# Fitting a minibinder to a toxin's helical face

The site on this Erwiniaceae toxin posed a problem of mixed chemistry. Its helices displayed tryptophan, tyrosine and isoleucine side chains among acidic residues and an arginine. A binder had to cover greasy surface while leaving nearby charges either paired or in water.

The target sequence, possibly one domain of the toxin: MKRTIIVQPEAQEDLSDIWIYGYRNFGEDQANLYNLKFDKIFSRLVSNELGRRRYEIGNKVFSIPCGQHVIYYKTEINDIFIGRILHHSQDTAAFIFDNQLF

The starting minibinder, 91 residues long: SYEEKYRETLRLLGILAEVDDPKLRAEVEEAARRYREAKERAERAGIPFDIRAQDREVNFRLLRVAIKVEESPKATPELKRAGRELIELVR

Predicted complex (target, then binder):
Amino acid sequence: MKRTIIVQPEAQEDLSDIWIYGYRNFGEDQANLYNLKFDKIFSRLVSNELGRRRYEIGNKVFSIPCGQHVIYYKTEINDIFIGRILHHSQDTAAFIFDNQLF
Amino acid sequence: SYEEKYRETLRLLGILAEVDDPKLRAEVEEAARRYREAKERAERAGIPFDIRAQDREVNFRLLRVAIKVEESPKATPELKRAGRELIELVR
């Protein structure tokens, strides 16, 4: 069964910030190429379970690495909710306590 | 309101379209075209227009052109201000 990707507001802001950082530091081509990595992962998530289960964060929560970031998402019957996209060096505990989007 | 956001976004895109860079100007104009098309789709569907909810690709186009104009060496102070304002609306 295929699911719909729903990018939550905080994840949209994360993607925006990632693109801006890439543009300012590496230029447009690199920012666009990096951003495509996320779209490619989202497309694969539609029909396949690819990520690692993250029971310590929440029920039906998964993570999958993408470049220097980790995508955190929750699966439902018809939807995949992209909750946050955090740099791998960021404090996951802050994500857990501040992000109740699921 | 959503209608106020729509009018302000189009106003800012109109300002950004004055950038003295033909390729970037074309990108701004394409973003405006797609933004208006998204508004028309929402109107036909009878729903309030919220670009973030309705068309993530178009919203991201708005972000990209706003940043590119804001940081362009061809941008006047007016263009840089309009870019920053648009970033805040669509980020």
């Amino acid at each position: 069964m295929k699911r719909t990707i729903i990018v939550q507001p905080e994840a949209q802001e994360d993607l925006s910030d990632i693109w801006i950082y890439g543009y300012r530091n590496f230029g447009e081509d690199q920012a666009n190429l990096y951003n495509l990595k996320f779209d490619k992962i989202f497309s694969r998530l539609v029909s396949n379970e690819l990520g690692r289960r993250r029971y310590e964060i929440g029920n039906k929560v998964f993570s999958i690495p993408c470049g220097q970031h980790v995508i955190y998402y929750k699966t439902e019957i018809n939807d995949i909710f992209i909750g946050r996209i955090l740099h791998h060096s960021q404090d996951t505990a802050a994500f857990i306590f501040d992000n109740q989007l699921f | 309101s959503y209608e106020e956001k729509y009018r302000e976004t189009l106003r800012l895109l109109g300002i950004l379209a004055e950038v003295d860079d033909p390729k970037l100007r074309a990108e701004v104009e394409e973003a405006a075209r797609r933004y208006r098309e998204a508004k028309e789709r929402a109107e036909r569907a009878g729903i309030p227009f919220d670009i973030r909810a309705q068309d993530r690709e178009v919203n991201f186009r708005l972000l990209r052109v706003a940043i590119k104009v804001e940081e362009s060496p061809k941008a006047t102070p007016e263009l840089k201000r309009a870019g920053r304002e648009l970033i805040e609306l669509v980020r």

All structures and shifts in binding described here were predicted, not measured. Each variant altered the binder and was compared with the working design, the best one up to that point.

## 1. p.Ile67Arg/p.Arg91Met

Predicted binding was much weaker with p.Ile67Arg/p.Arg91Met. Ile67, on the binder's third helix, had rested against target Trp19, Ile20 and Tyr23, while the terminal Arg91 had paired with target Asp17. The variant could not be placed reliably, so either a charge on the hydrophobic patch or the missing salt bridge might have been responsible.

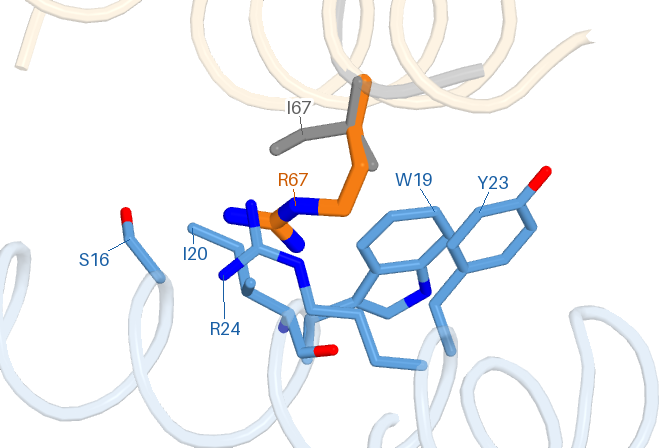
The p.Ile67Arg change overlaid on the earlier pose, with the old side chain gray, the new one orange, and target residues including Trp19, Ile20 and Tyr23 blue. Only one of the repeated predictions is pictured each time, with dashes for its possible hydrogen bonds; the text follows the consensus of the predictions, so the two can differ.

## 2. p.Leu63Lys/p.Ile67Lys

The calculation strongly disfavored p.Leu63Lys/p.Ile67Lys. Binder Leu63, a helical turn from Ile67, had covered target Ser16 and Ile20. No dependable complex emerged, plausibly because two lysines would have had to shed water to occupy a largely nonpolar surface.

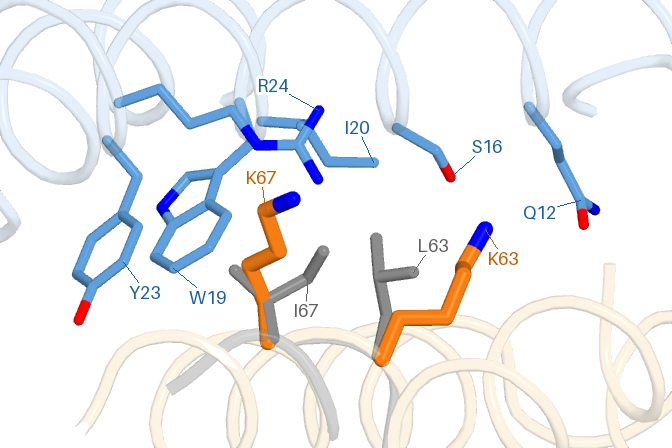
The p.Leu63Lys/p.Ile67Lys changes overlaid on the earlier pose, near target Ser16, Trp19, Ile20 and Tyr23.

## 3. p.Arg64Tyr/p.Ile67Lys

For p.Arg64Tyr/p.Ile67Lys, the predicted effect was large and negative. Binder Arg64 had lain against target Trp19, but the variant's placement was too uncertain to show what tyrosine did there. Every variant so far had put a positive charge at binder position 67, making it the common suspect, though never an isolated one.

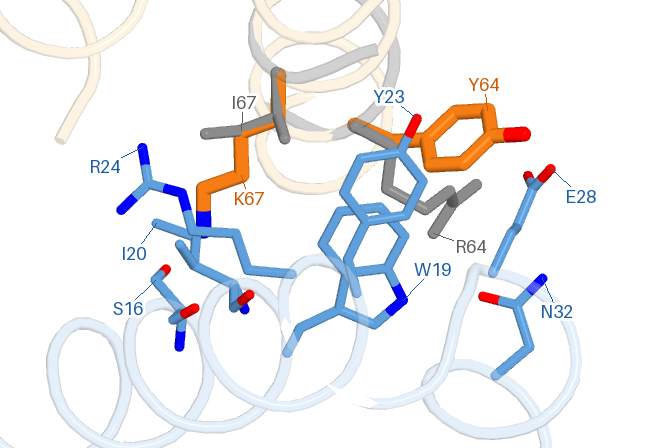
The p.Arg64Tyr/p.Ile67Lys changes overlaid on the earlier pose, near target Trp19, Ile20 and Tyr23.

## 4. p.Arg56Asn/p.Ile67Tyr

Predicted affinity was lower with p.Arg56Asn/p.Ile67Tyr. Tyr67 kept isoleucine's packing partners and added a hydrogen bond to target Arg24. Asn56 hydrogen-bonded to target Gln12 but gave up arginine's contact with target Val7 and its salt bridge to target Asp39. Those losses, or the ring's bulk, may have outweighed the new bonds.

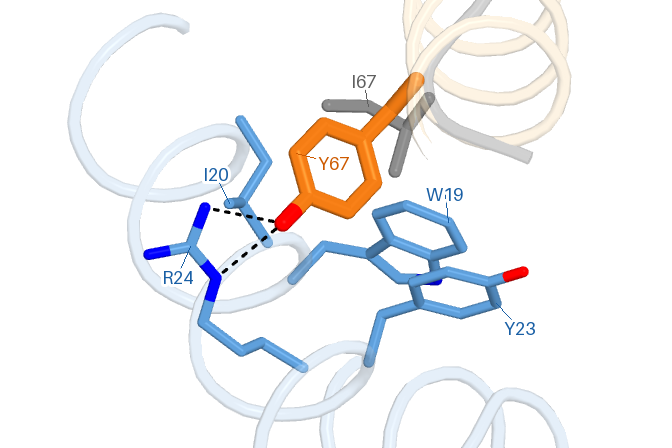
The p.Ile67Tyr change beside target Trp19, Ile20, Tyr23 and Arg24.

## 5. p.Phe60Ser/p.Arg64His

The calculation favored p.Phe60Ser/p.Arg64His, which became the working design. His64 stayed against target Trp19 and added a hydrogen bond to it, and binder Arg56 gained one to target Gln12. However, Ser60 lost phenylalanine's packing against target Leu15, Ser16 and Trp19, and binder Arg52 lost its salt bridge to target Glu13. Replacing Arg64 may have compensated for both.

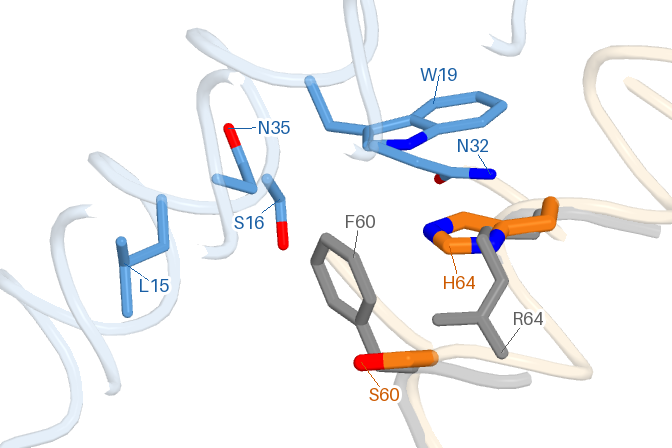
The p.Phe60Ser/p.Arg64His changes near target Leu15, Ser16 and Trp19.

## 6. p.Asn59Ile/p.Val90Glu

With p.Asn59Ile/p.Val90Glu, predicted binding was much weaker. Binder position 59 only grazed target Gln12 before and after, and Glu90, on the fourth helix, lost valine's faint contact with target Ser16. Binder Arg56 also lost its hydrogen bond to target Gln12. These modest differences did not explain so large a drop.

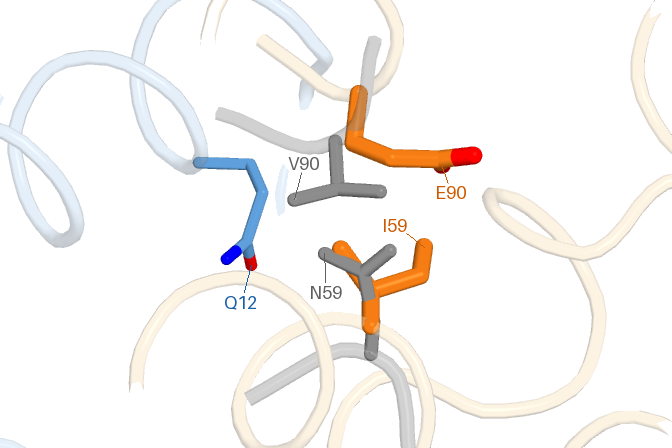
The p.Asn59Ile/p.Val90Glu changes with target Gln12.

## 7. p.Lys5Leu/p.Lys68Ala

The predicted effect of p.Lys5Leu/p.Lys68Ala was strongly negative. Binder Lys68 had lain along target Tyr23 and paired with target Glu28, whereas alanine merely brushed the ring. Neither residue at binder position 5 held a contact with the target, so losing Lys68's combination of hydrocarbon stem and charged tip was the likelier cause.

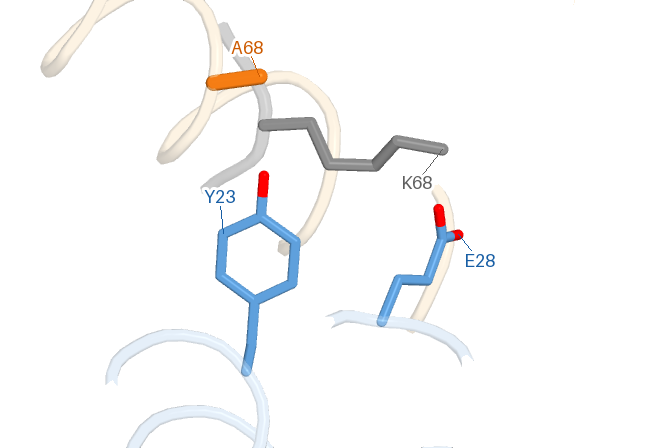
The p.Lys68Ala change beside target Tyr23 and Glu28.

## 8. p.Leu63Met/p.His64Arg

Predicted affinity was much lower for p.Leu63Met/p.His64Arg. Met63 reached target Ile20 as well as Ser16. Arg64 still leaned on target Trp19 but hydrogen-bonded to target Asn32 instead. Binder Arg52 regained its salt bridge, while binder Arg56 lost its bond to target Gln12. This mixed exchange left the size of the penalty unexplained.

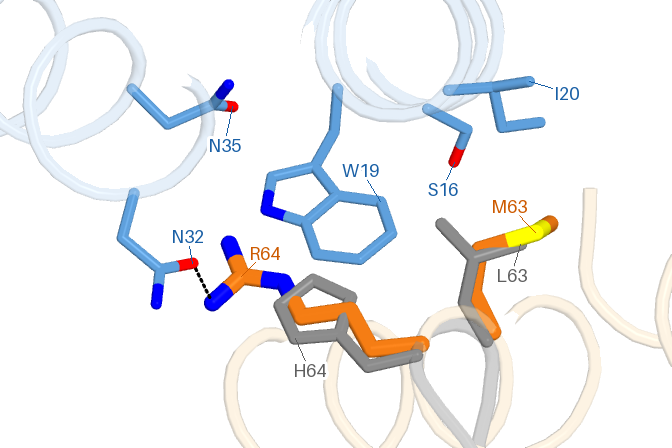
The p.Leu63Met/p.His64Arg changes near target Ser16, Trp19, Ile20 and Asn32.

## 9. p.Arg56Thr

On its own, p.Arg56Thr was strongly disfavored by the calculation. Arginine had touched target Val7, hydrogen-bonded to target Gln12 and formed a salt bridge with target Asp39. Threonine kept none of these, suggesting that the position needed reach and positive charge, both also missing from the earlier asparagine.

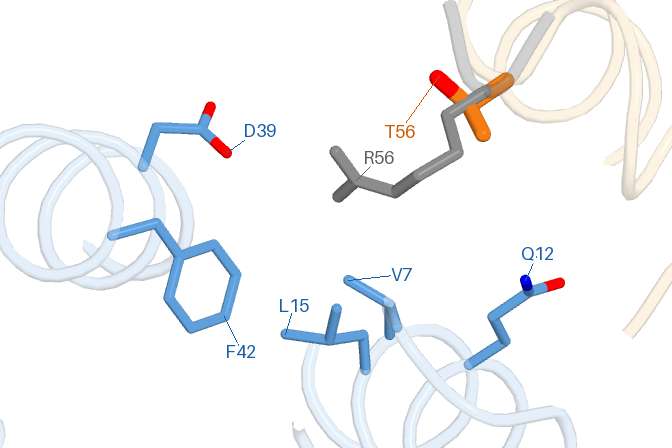
The p.Arg56Thr change near target Val7, Gln12 and Asp39.

## 10. p.Glu71Tyr

Predicted binding was weaker with p.Glu71Tyr. Glutamate had touched target Tyr23 and paired with target Arg24. Tyrosine contacted both and hydrogen-bonded to the arginine, but the salt bridge disappeared, as did one from neighboring binder Glu70. A neutral hydrogen bond was apparently a poor substitute for charge pairing.

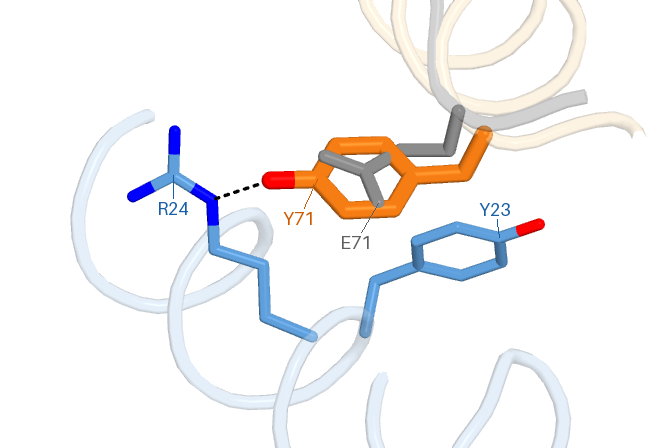
The p.Glu71Tyr change beside target Tyr23 and Arg24.

## 11. p.Glu71Asp

The predicted effect of p.Glu71Asp was positive, and it was carried forward. Aspartate preserved the contact with target Tyr23 and the salt bridge to target Arg24, and now also packed against that arginine. Binder Arg91 gained a salt bridge to target Glu13. The same charge on a shorter side chain may have allowed a closer fit.

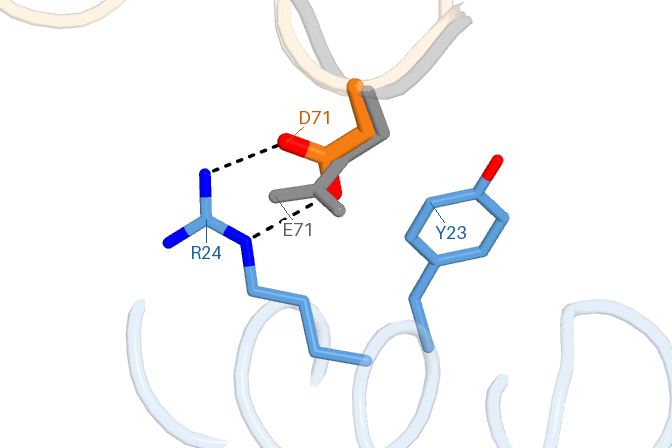
The p.Glu71Asp change beside target Tyr23 and Arg24.

## 12. p.Ser60Phe/p.His64Gly

Predicted affinity was higher with p.Ser60Phe/p.His64Gly, and both changes joined the working design. The restored Phe60 lay against target Trp19 and Asn35, while Gly64 gave up histidine's hydrogen bond and only skimmed target Trp19 and Tyr23. Binder Leu63 now reached that tryptophan too. Glycine usually costs helix stability, but here it may have made room for its neighbors to pack.

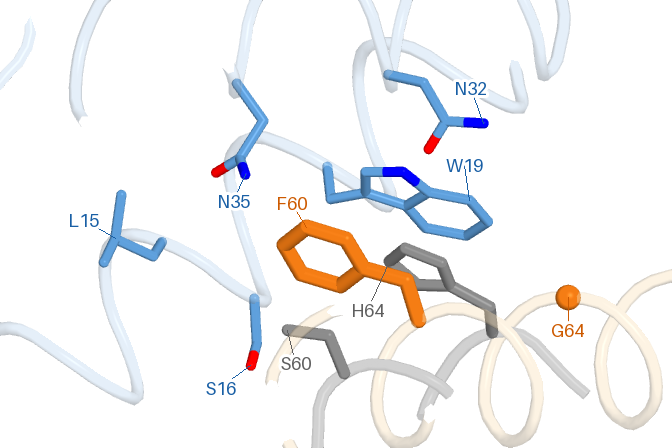
The p.Ser60Phe/p.His64Gly changes near target Trp19, Asn32 and Asn35.

## 13. p.Phe60Ile/p.Ile67Tyr

The calculation disfavored p.Phe60Ile/p.Ile67Tyr. Ile60 kept phenylalanine's partners, and Tyr67 spread beyond target Ile20 and Tyr23 to Trp19 and Arg24. Meanwhile, binder Leu63 lost target Ile20, and binder Glu70 lost its salt bridge to target Arg24. The tyrosine may have crowded its neighbors, although again it was not tested alone.

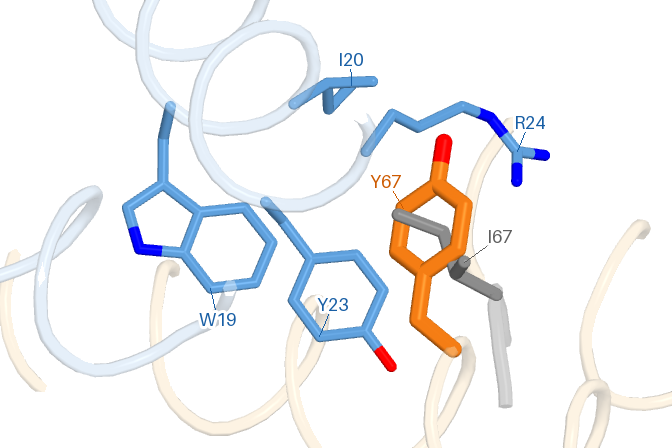
The p.Ile67Tyr change among target Trp19, Ile20, Tyr23 and Arg24.

## 14. p.Gly64Arg/p.Thr76Ser

With p.Gly64Arg/p.Thr76Ser, predicted binding was weaker. Binder loop position 76 made no lasting target contact in either form. Arg64 settled against target Trp19, but binder Leu63 lost that ring, and binder Glu27 came near the like-charged target Glu28. The long side chain probably disturbed how the binder sat.

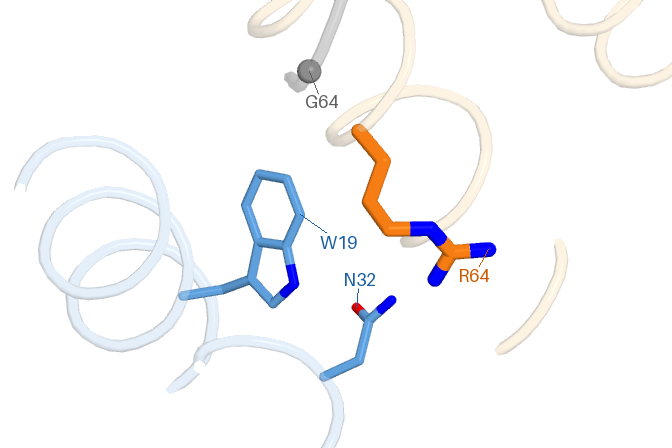
The p.Gly64Arg change beside target Trp19 and Asn32.

## 15. p.Ala53His/p.Gly64Lys

The pair p.Ala53His/p.Gly64Lys had a negative predicted effect. Binder loop position 53 traded a glancing contact with target Gln12 for one with target Pro9. Lys64 lay on target Trp19 and hydrogen-bonded to target Asn32, yet binder Leu63 again lost the tryptophan and the same two glutamates drew close. The repetition pointed toward a cost for long, positive side chains at position 64.

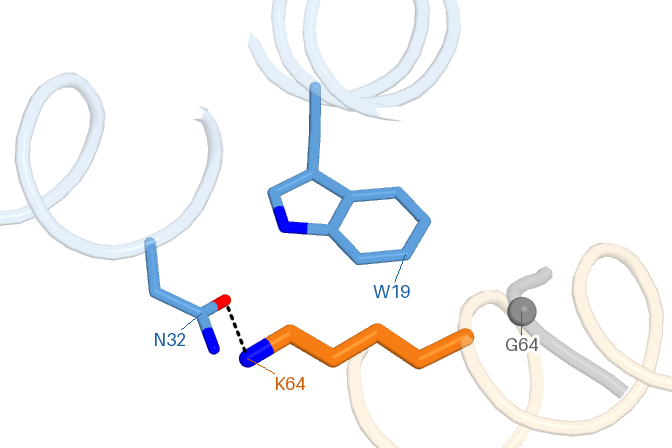
The p.Gly64Lys change beside target Trp19 and Asn32.

## 16. p.Ala53Thr/p.Arg91Tyr

Predicted affinity was lower for p.Ala53Thr/p.Arg91Tyr. Thr53, like alanine, scarcely met target Gln12. Arg91 had made a backbone hydrogen bond to target Ser16 and a salt bridge to target Asp17. Tyrosine covered target Glu13, Ser16, Asp17 and Ile20 and hydrogen-bonded to the aspartate. That packing seemingly could not offset the lost charge pairs, including binder Arg52's with target Glu13.

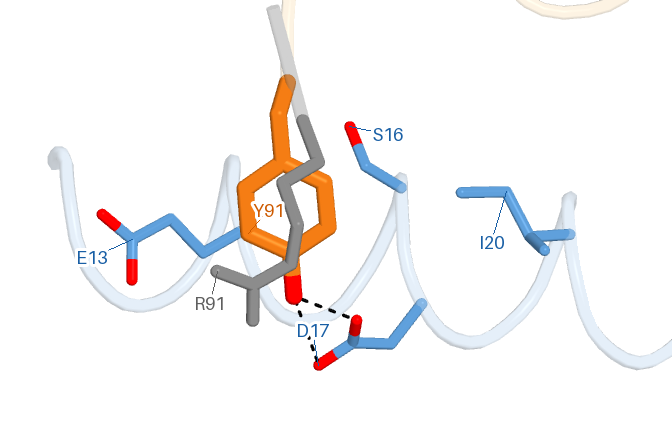
The p.Arg91Tyr change near target Glu13, Ser16, Asp17 and Ile20.

## 17. p.Lys68Phe/p.Arg91Tyr

The calculation heavily disfavored p.Lys68Phe/p.Arg91Tyr. Neutral rings replaced the binder's partners for target Glu28 and Asp17, and no trustworthy arrangement of the complex was found. Removing both salt bridges may have left too little to orient the binder.

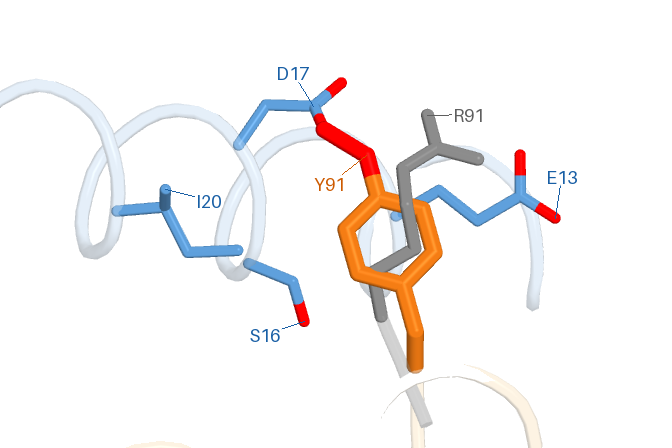
The p.Arg91Tyr change with target Glu13, Ser16, Asp17 and Ile20.

## 18. p.Phe60His/p.Arg91His

Predicted binding was weaker with p.Phe60His/p.Arg91His. His60 retained contact with target Trp19 and Asn35 and hydrogen-bonded to the tryptophan. His91 touched target Glu13 but offered target Asp17 a hydrogen bond in place of a salt bridge, and binder Arg52 lost its own bridge. Polar and mostly neutral, histidine probably replaced neither a greasy ring nor a full charge well.

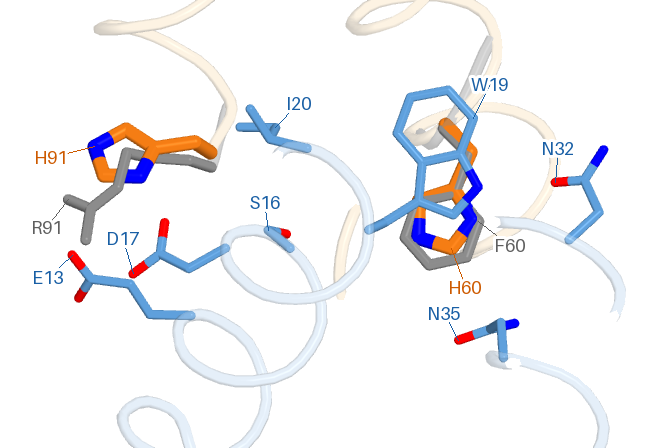
The p.Phe60His/p.Arg91His changes near target Glu13, Asp17, Trp19 and Asn35.

## What the predictions favored

The best design was variant 12, with much stronger predicted binding than the start and a confidently modelled interface. Its net changes were p.Arg64Gly/p.Glu71Asp.

Its sequence: SYEEKYRETLRLLGILAEVDDPKLRAEVEEAARRYREAKERAERAGIPFDIRAQDREVNFRLLGVAIKVEDSPKATPELKRAGRELIELVR

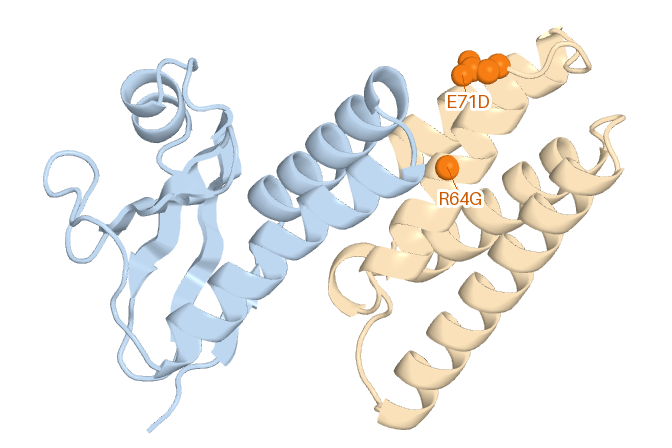
The final complex, with the target pale blue, the binder pale orange and the side chains that differ from the start as orange spheres.

The predictions favored a nonpolar stripe on the binder's third helix, with Phe60, Leu63 and Ile67 covering target Trp19, Ile20 and Tyr23. Beside it, glycine at binder position 64 did best, in combination with Phe60.

Around that center, they favored complementary charges: binder Arg56 for target Asp39, binder Lys68 for target Glu28, binder Arg91 for target Asp17 and binder Arg52 for target Glu13. Near target Arg24, aspartate was preferred at binder position 71, although binder Glu70 held the salt bridge in the final model. The evidence was cleanest at positions 56 and 71, which were changed alone.

The calculation disfavored variants that put positive charge in the nonpolar stripe, tyrosine at 67, or arginine or lysine at 64. It also disfavored those that replaced the salt-bridging side chains at 56, 68, 71 or 91 with neutral ones, even when the replacement touched more of the target.